# A nanobody against Suppressor of fused protein

The target is Suppressor of fused protein (SUFU) from Bradyrhizobium.

Target sequence: MGESFGKSFTVVEATGDDGETQVWLAVAKPSQALTLVLSAVPEGWTAEVLSVGLTPKQQRMFEELNLEPGDVHRLDKA

Starting nanobody, numbered sequentially along the chain: QWQLVESGGGLVQAGGSLRLSCTASGFTFPILAMGWYRQTAGNEREWVAFIDQFGRTYYADSVKGRFTISRDNAKNTVYLQMNSLKPEDTAVYYCAALGRASPSDPYTRKWYWGQGTPVTVSS

Predicted starting complex, target first:
């Protein structure tokens, strides 16, 4: 009946005006993940879903971060 | 300490309208988006709509064209106008705000939820 964010992980690349990129993980379906990541980055950035999977170790690590449906986390470290 | 205070829920006949409001206060980090989730008995929460700090909106397919989200940035308040209500819209509606996992964590964004306001749509 209505949409939920789901429990899947989606990897999103956000790109700024100067070509800077950030890689984010969203606990959401791909379409919802784009909007969530765009809310977390500066205005004017664009975003694209990356076709990557998470290893079981990566998934366990992110679950230990207590991420819940709708949460986002930056994967590439500053 | 932070608060999310919802209002506007109640009982309404099918085809009717309600307007929910929610005010955020006490957050020690920027609120990046606000929105609404709903939950029926025995089910997980499902998102309904949200609006980010730049005014961009997102709606679940089940409510598109019937619900409108808006924001008053000066008051840290979000509104959900619910029109053409159906019995399947019956749920507890939770205000939600997207912020940081902690004041010192710049990398993780998490949703914070209010206590909820019940909406019942009778047939």
């Amino acid at each position: 009946m209505g949409e939920s964010f789901g429990k899947s992980f989606t990897v999103v690349e956000a790109t700024g005006d100067d070509g800077e990129t950030q890689v984010w993980l969203a606990v959401a379906k791909p379409s919802q993940a784009l909007t969530l990541v765009l809310s977390a980055v500066p205005e004017g950035w664009t975003a694209e879903v990356l076709s990557v999977g998470l290893t079981p170790k990566q998934q366990r690590m992110f679950e230990e971060l207590n991420l819940e449906p709708g949460d986002v986390h930056r994967l590439d470290k500053a | 300490q932070w608060q999310l205070v919802e209002s506007g829920g109640g009982l309404v006949q099918a085809g009717g309208s309600l307007r929910l409001s929610c005010t955020a206060s006490g957050f020690t980090f920027p609120i990046l988006a606000m929105g609404w989730y709903r939950q029926t008995a025995g089910n997980e929460r499902e998102w309904v709509a949200f609006i980010d700090q730049f005014g961009r909106t997102y709606y679940a397919d089940s409510v598109k064209g019937r619900f409108t989200i808006s924001r008053d940035n000066a008051k840290n308040t979000v509104y959900l106008q619910m029109n053409s209500l159906k019995p399947e819209d019956t749920a507890v509606y939770y205000c939600a705000a997207l912020g940081r996992a902690s004041p010192s964590d710049p990398y993780t964004r998490k949703w914070y939820w209010g206590q909820g306001t019940p909406v019942t749509v009778s047939s």

All structures and binding outcomes described here are computed predictions, and none is a measurement.

## CDR3 and the target strand

The starting nanobody is the first reference, the design against which a step is judged. Step 1 gives it Phe50Ile+Phe54Tyr+Tyr107Glu+Arg109Pro. In CDR2, Phe50 rests on target Thr35 and Leu36, and Phe54 on target Pro42 and Glu43. In CDR3, Tyr107 and Arg109 pair backbone to backbone with Arg74 and Val72 of a target strand.

Predicted association is strongly disfavored, and the swaps are dropped. No reliable bound arrangement emerges. Proline lacks the amide hydrogen used in strand pairing, which makes Pro109 a suspect, although its effect is not isolated.

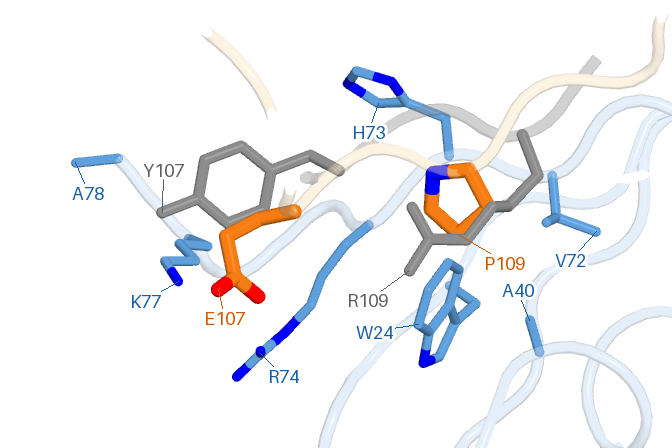
Tyr107Glu and Arg109Pro near target Trp24, Val72 and Arg74, with old side chains gray, new ones orange and target residues blue. Each close-up shows one of several predicted models, with close polar atoms joined by dashes; some don't hold up in repeat predictions, and the text doesn't count them.

Step 2 is Trp111Thr in CDR3. The tryptophan leans on target Leu36 and hydrogen-bonds to target Gly70 and Asp71. The swap is a predicted improvement for binding and becomes the reference. Thr111 keeps those bonds, while binder Leu98 now meets target Leu36 and binder Tyr37 bonds to target Gln32. Contacts with target Gly2, Phe5 and Asn66 are lost. The smaller residue may let the binder settle better against the helix.

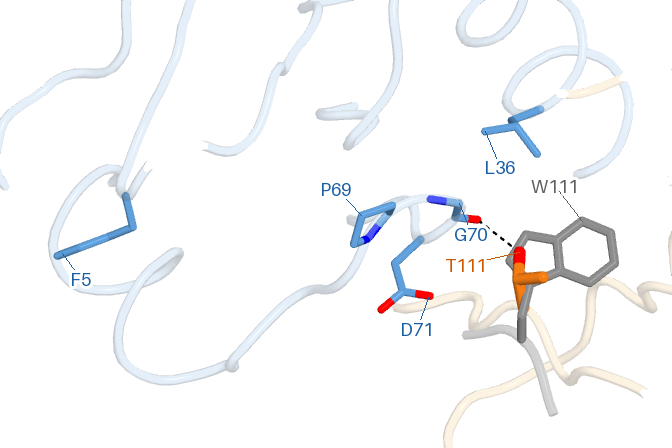
Trp111Thr beside target Leu36, Gly70 and Asp71.

## Around the target helix

Step 3 makes Phe54Trp+Arg56Gly in CDR2. Phe54 covers target Pro42 and Glu43, and Arg56 hydrogen-bonds to the backbone of Leu38 in the target helix. The prediction is for weakened binding, so the reference stays. Trp54 covers the same residues, but Gly56 makes no lasting contact, which suggests that the missing arginine bond contributes.

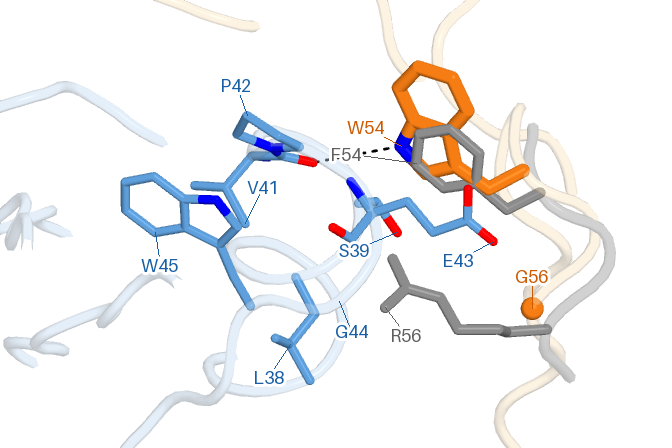
Phe54Trp+Arg56Gly near target Leu38, Pro42 and Glu43.

Step 4 puts Leu32Pro in CDR1, where the leucine only grazes target Ser39 and Ala40. Modelled association is strongly disfavored relative to the reference, and the swap is discarded. Pro32 has no persistent contact. So small a loss hardly explains the result, and proline may instead distort the loop.

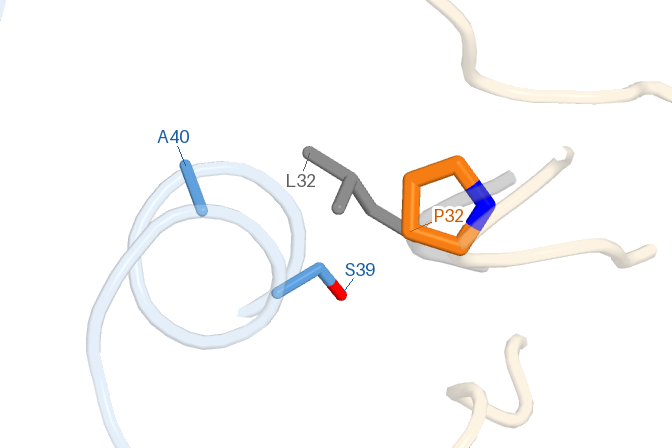
Leu32Pro beside target Ser39 and Ala40.

Step 5 is Tyr58Gln+Arg109Gly. Tyr58, in CDR2, lies against target Thr35 and Leu38, and Arg109 against target Trp24 and Val72. The pair is predicted to be about neutral for binding and is not kept. Gln58 still meets Thr35, and Gly109 preserves the backbone pairing with Val72. The arginine side chain apparently adds little, unless the swaps offset each other.

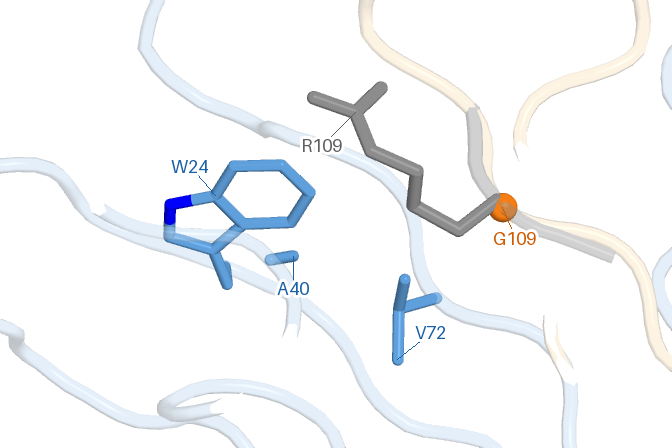
Arg109Gly near target Trp24, Ala40 and Val72.

Step 6, Arg56Thr+Tyr58Ile, replaces the arginine bonded to target Leu38 and the ring over target Thr35 and Leu38. Computed binding is greatly weakened, and the reference stands. The binder cannot be placed with confidence, so there are no new contacts to inspect. These shorter, branched side chains may fail to reach the helix.

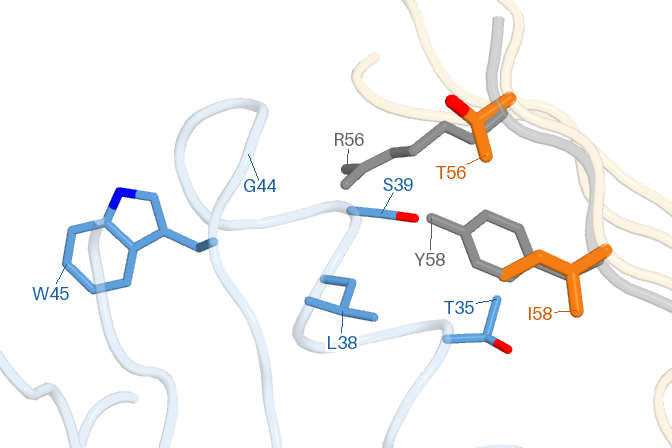
Arg56Thr+Tyr58Ile near target Thr35, Leu38 and Ser39.

## Target His73, Arg74 and the end of the helix

Step 7 is Thr108Asp, at a CDR3 residue that hydrogen-bonds to target His73. Predicted association is disfavored, so threonine remains. Asp108 still bonds to His73, but binder Tyr107 loses its backbone pairing with target Arg74, and binder Lys110 its salt bridge to target Asp71. The carboxylate seems to keep its own partner at the cost of shifting its neighbors.

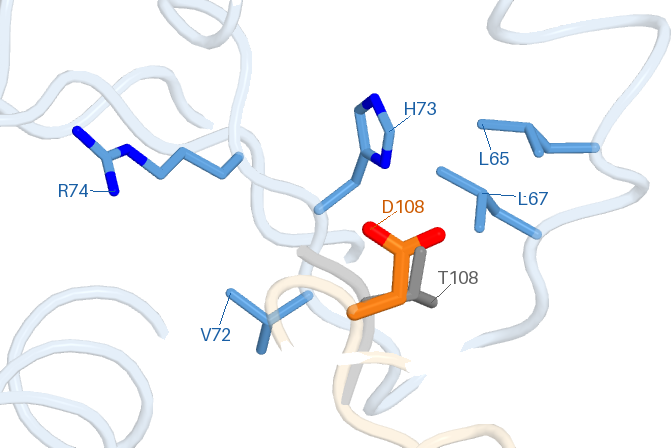
Thr108Asp beside target Val72, His73 and Arg74.

Step 8, Leu32Val, shortens the CDR1 residue that brushes target Ser39 and Ala40. It is a neutral change for predicted binding and is not carried forward. Val32 sits against Ser39, so the full length of leucine appears unnecessary.

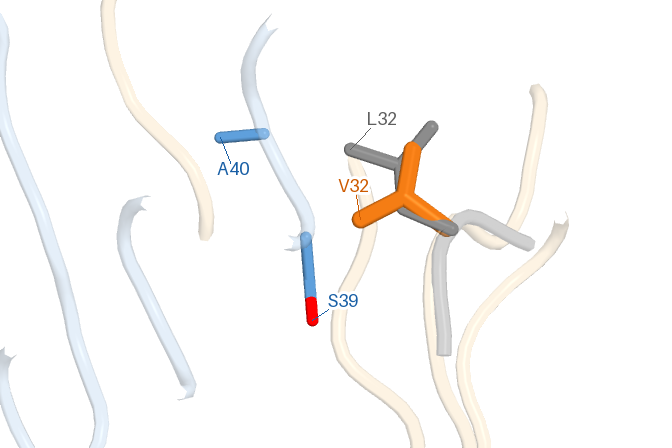
Leu32Val beside target Ser39 and Ala40.

Step 9 combines Asp52Asn+Phe54Lys+Tyr58Ser+Pro106Leu. Asp52 touches target Ser39, Phe54 the following target loop, and Tyr58 the helix, while Pro106 has no regular partner. Modelled binding is greatly weakened, and the set is dropped. Asn52 and Ser58 only skim the target, Lys54 keeps target Glu43 but loses Pro42, and Leu106 stays unengaged. Thinner contact across CDR2 is a plausible cause.

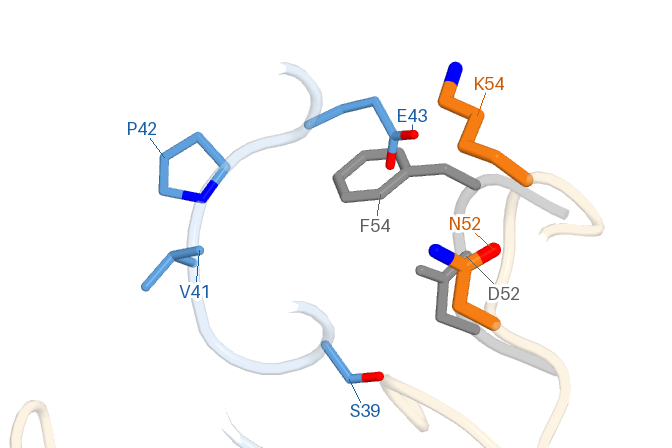
Asp52Asn and Phe54Lys near target Ser39, Pro42 and Glu43.

Step 10 is Tyr58Gln+Tyr107Val. Tyr58 contacts target Thr35 and Leu38, and Tyr107 lies along target Arg74 and Lys77. Association is predicted to be disfavored, and the reference holds. Gln58 retains only Thr35, while Val107 keeps the strand pairing and meets target His73 but loses Lys77. Since Gln58 is tolerated in step 5, the loss of the ring at 107 is the likelier cause.

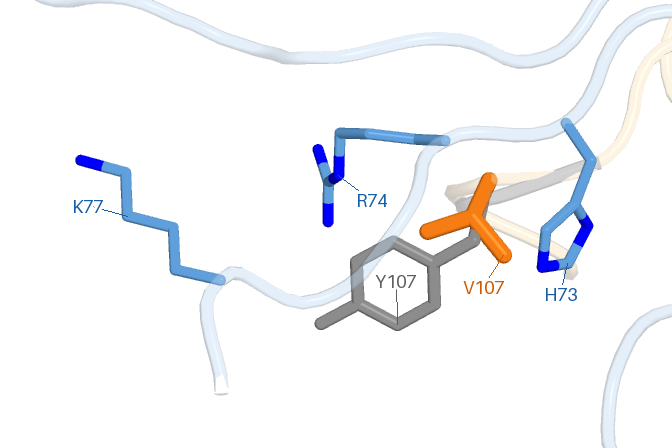
Tyr107Val beside target His73, Arg74 and Lys77.

Step 11 makes Asp52Leu+Tyr58Gln+Tyr107Glu+Lys110Asn. Asp52 and Tyr58 contact the target helix, Tyr107 rests on target Arg74 and Lys77, and Lys110 forms a salt bridge with target Asp71. The set is a large predicted setback and is discarded. No dependable complex emerges to explain it, though a neutral asparagine cannot replace the salt bridge.

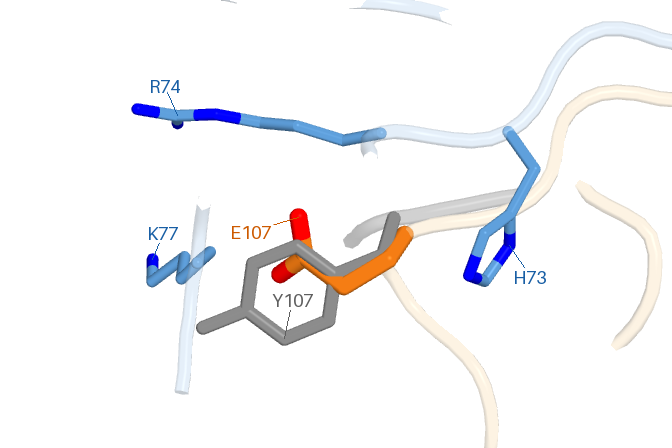
Tyr107Glu beside target His73, Arg74 and Lys77.

## Target Trp24, Ala40 and the adjoining loop

Step 12 is Phe54Tyr+Arg109Phe. Phe54 rests on target Pro42 and Glu43, and Arg109 on target Trp24 and Val72. Predicted binding is greatly improved, and this design becomes the reference. Tyr54 keeps the same partners. Phe109 retains the earlier contacts, including the backbone pairing, and adds target Ala40. A phenyl ring probably suits this nonpolar patch better than a charged group does, although the swaps are not tested separately.

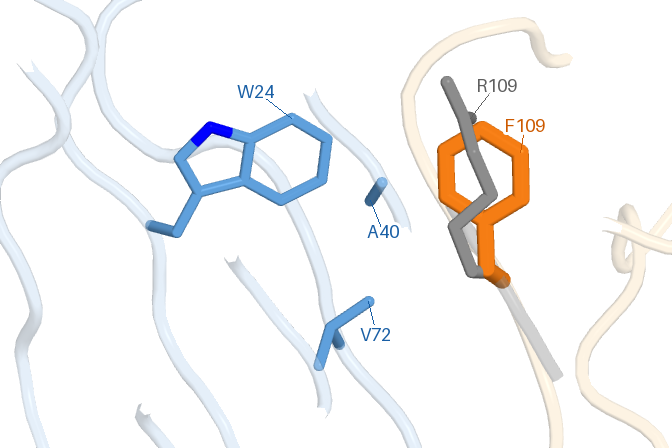
Arg109Phe among target Trp24, Ala40 and Val72.

Step 13, Tyr54Arg+Arg56Ser, replaces the ring on target Pro42 and Glu43 and the arginine bonded to target Leu38. Computed association is disfavored, and neither swap is kept. Arg54 bonds to the backbone of target Leu38 and Val41 but leaves Pro42, and Ser56 falls out of contact. The new hydrogen bonds apparently do not repay these losses.

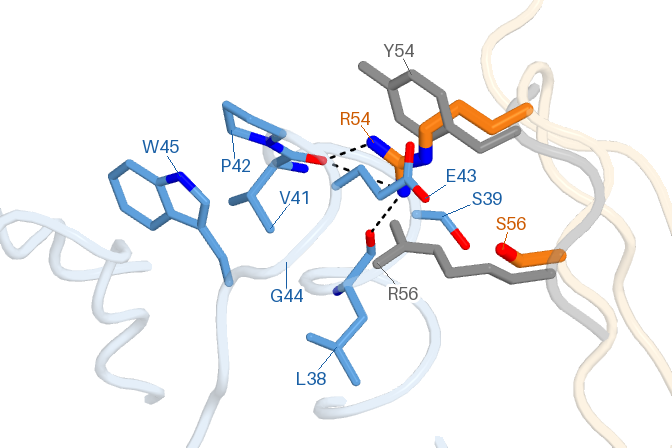
Tyr54Arg+Arg56Ser near target Leu38, Val41, Pro42 and Glu43.

Step 14, Phe109Trp, enlarges the ring that touches target Trp24, Ala40 and Val72. The swap is a setback for predicted binding, so phenylalanine stays. Trp109 keeps Trp24 and Val72 but loses Ala40, suggesting that fit matters more here than nonpolar bulk.

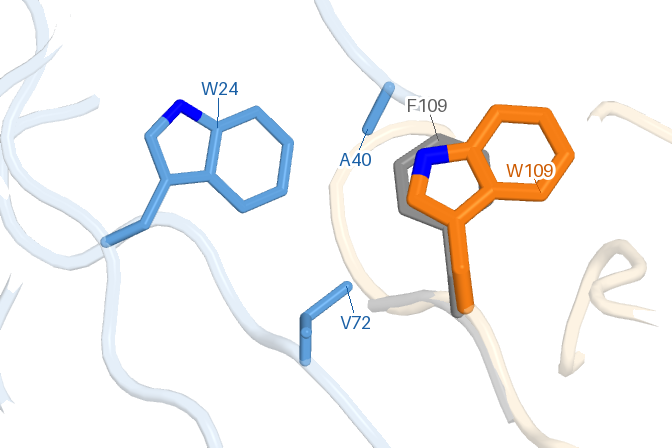
Phe109Trp among target Trp24, Ala40 and Val72.

Step 15 is Asp52Ala+Phe109Met. Asp52 sits against target Ser39, and Phe109 spans the nonpolar patch. Modelled binding is weakened, leaving the reference in place. Met109 also misses target Ala40, Ala52 scarcely reaches Ser39, and binder Arg56 loses its bond to target Leu38. Either swap could be responsible.

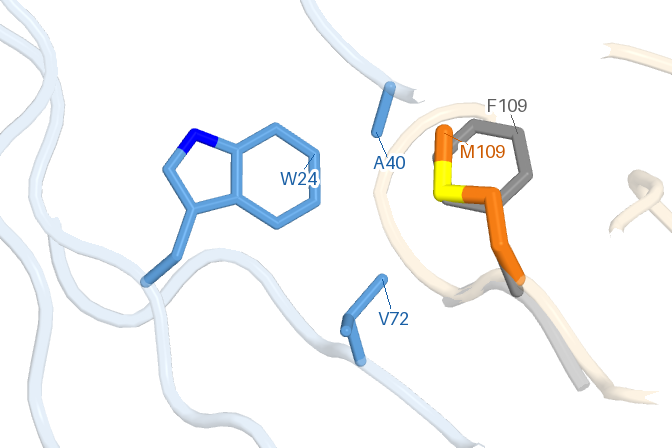
Phe109Met among target Trp24, Ala40 and Val72.

## The nonpolar patch and its polar rim

Step 16 combines Leu32Asn+Tyr58Asn+Gly99Ser+Lys110Arg. In the reference, Leu32 touches target Ala40, Tyr58 covers target Thr35 and Leu38, and Gly99 has no lasting contact. Lys110 pairs with target Asp71 and bonds to the backbone of target Asn66. Predicted association is favored, and all four swaps enter the reference.

Asn32 bonds to the backbone of target Ser39, and Arg110 adds the backbone of target Leu65 to the lysine's partners. Asn58 keeps Thr35, and Ser99 remains unengaged. Binder Gln53 and Tyr54 gain bonds to the target backbone at Ser39 and Val41, while binder Tyr37 leaves target Gln32. Fuller bonding to exposed backbone may explain the gain, but no single swap can claim it.

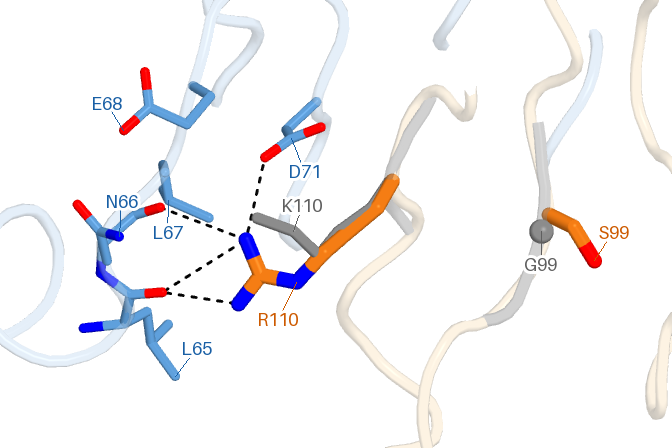
Gly99Ser and Lys110Arg, with target Leu65, Asn66 and Asp71.

Step 17 is Tyr54Leu+Phe109Gly. Tyr54 now bonds to the backbone of target Val41 and Glu43, and Phe109 covers target Trp24, Ala40 and Val72. The pair is a large setback for computed binding and is dropped. Leu54 touches Glu43 without those bonds, and Gly109 keeps only its backbone pairing. Glycine is tolerated in step 5, but there it replaces an arginine, which probably contributes much less than this ring.

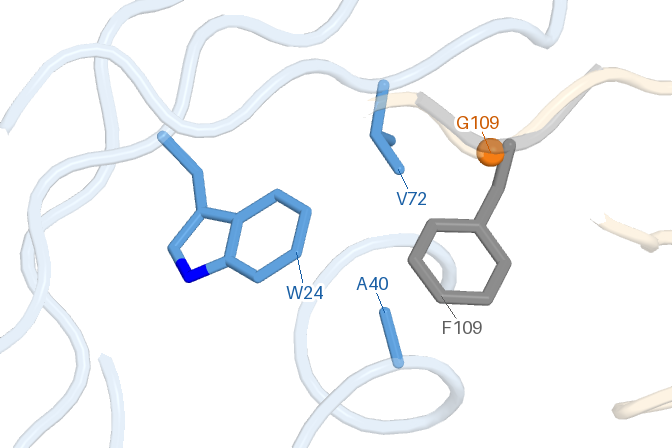
Phe109Gly near target Trp24, Ala40 and Val72.

Step 18 makes Asn32Pro+Tyr54Phe+Phe109Tyr+Arg110Lys. Asn32, Tyr54 and Arg110 all bond to the target backbone, and Phe109 occupies the patch. The prediction is for weakened binding, and the reference stays. Tyr109 keeps the ring's contacts and Pro32 touches target Ser39, but bonds to the backbone of target Ser39, Val41, Glu43 and Leu65 disappear. Their loss may outweigh new bonds from binder Tyr37 and Asn58.

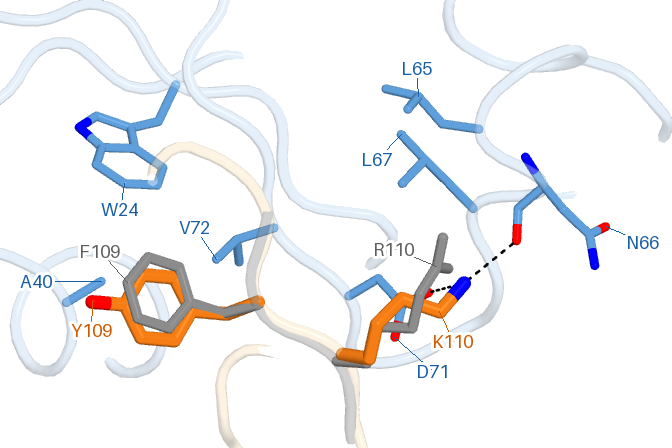
Phe109Tyr and Arg110Lys near target Trp24, Ala40, Leu65 and Asp71.

Step 19 is Ala33His+Asp52Leu+Tyr107Glu+Phe109Lys. Ala33, in CDR1, grazes target Ser39, which Asp52 also touches. Tyr107 lies along target Arg74 and Lys77, and Phe109 sits on the patch. Predicted association is strongly disfavored, and the set is discarded.

His33 bonds to Ser39, Leu52 adds target Leu38, and Glu107 keeps the tyrosine's partners. Lys109, however, loses target Trp24 and Ala40, and binder Gln53 and Tyr54 lose the bonds gained in step 16. A charge on the nonpolar patch is likely part of the penalty.

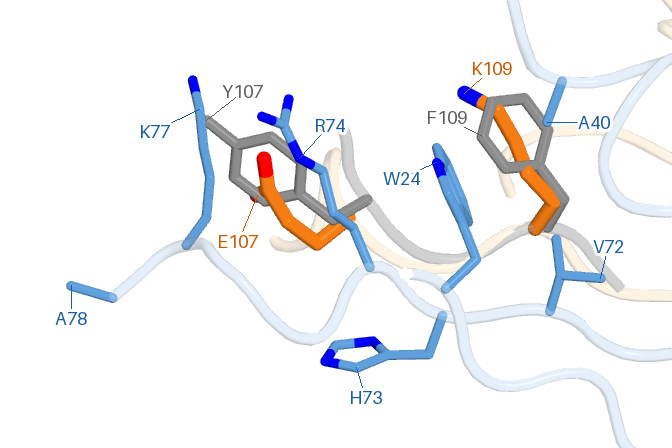
Tyr107Glu and Phe109Lys near target Trp24, Ala40, Arg74 and Lys77.

## The whole interface

The best design comes from step 16 and carries Leu32Asn+Phe54Tyr+Tyr58Asn+Gly99Ser+Arg109Phe+Lys110Arg+Trp111Thr. It is predicted to bind far better than the start, with a confidently modelled interface.

Final sequence: QWQLVESGGGLVQAGGSLRLSCTASGFTFPINAMGWYRQTAGNEREWVAFIDQYGRTNYADSVKGRFTISRDNAKNTVYLQMNSLKPEDTAVYYCAALSRASPSDPYTFRTYWGQGTPVTVSS

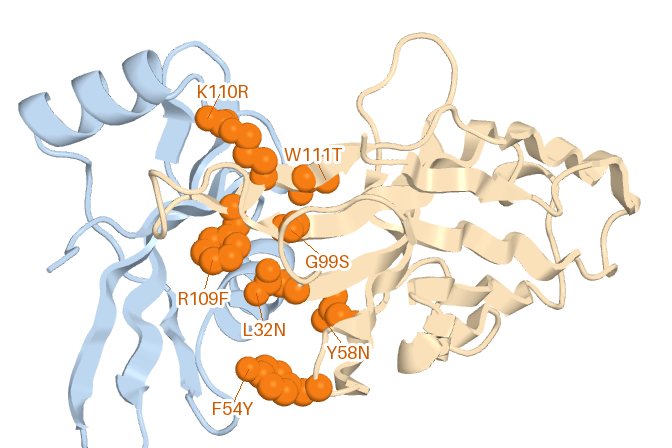
The final complex, with the target pale blue, the binder pale orange and side chains that differ from the start as orange spheres.

The predictions favor a binder whose residues 107 to 111 run along the target strand from Arg74 to Gly70 with their backbone bonds intact. Along it, they favor tyrosine at 107, threonine at 108, a positive residue at 110 for target Asp71, and a small hydrogen-bonding residue at 111. At 109 they favor phenylalanine, which spans target Trp24, Ala40 and Val72.

Against the helix and its following loop, the favored design bonds to the target backbone through binder Asn32, Gln53, Tyr54 and Arg56. Binder Asp52 meets target Ser39, and binder Trp47 and Leu98 cover target Leu36. Binder position 58 appears to accept an amide in place of its ring.

The predictions count most directly against Leu32Pro, aspartate at 108, and tryptophan at 109 or 111. Less certainly, because the swaps come in groups, they count against proline or a positive charge at 109, losing the ring at 54 or 107, and replacing Asp52 or Arg56.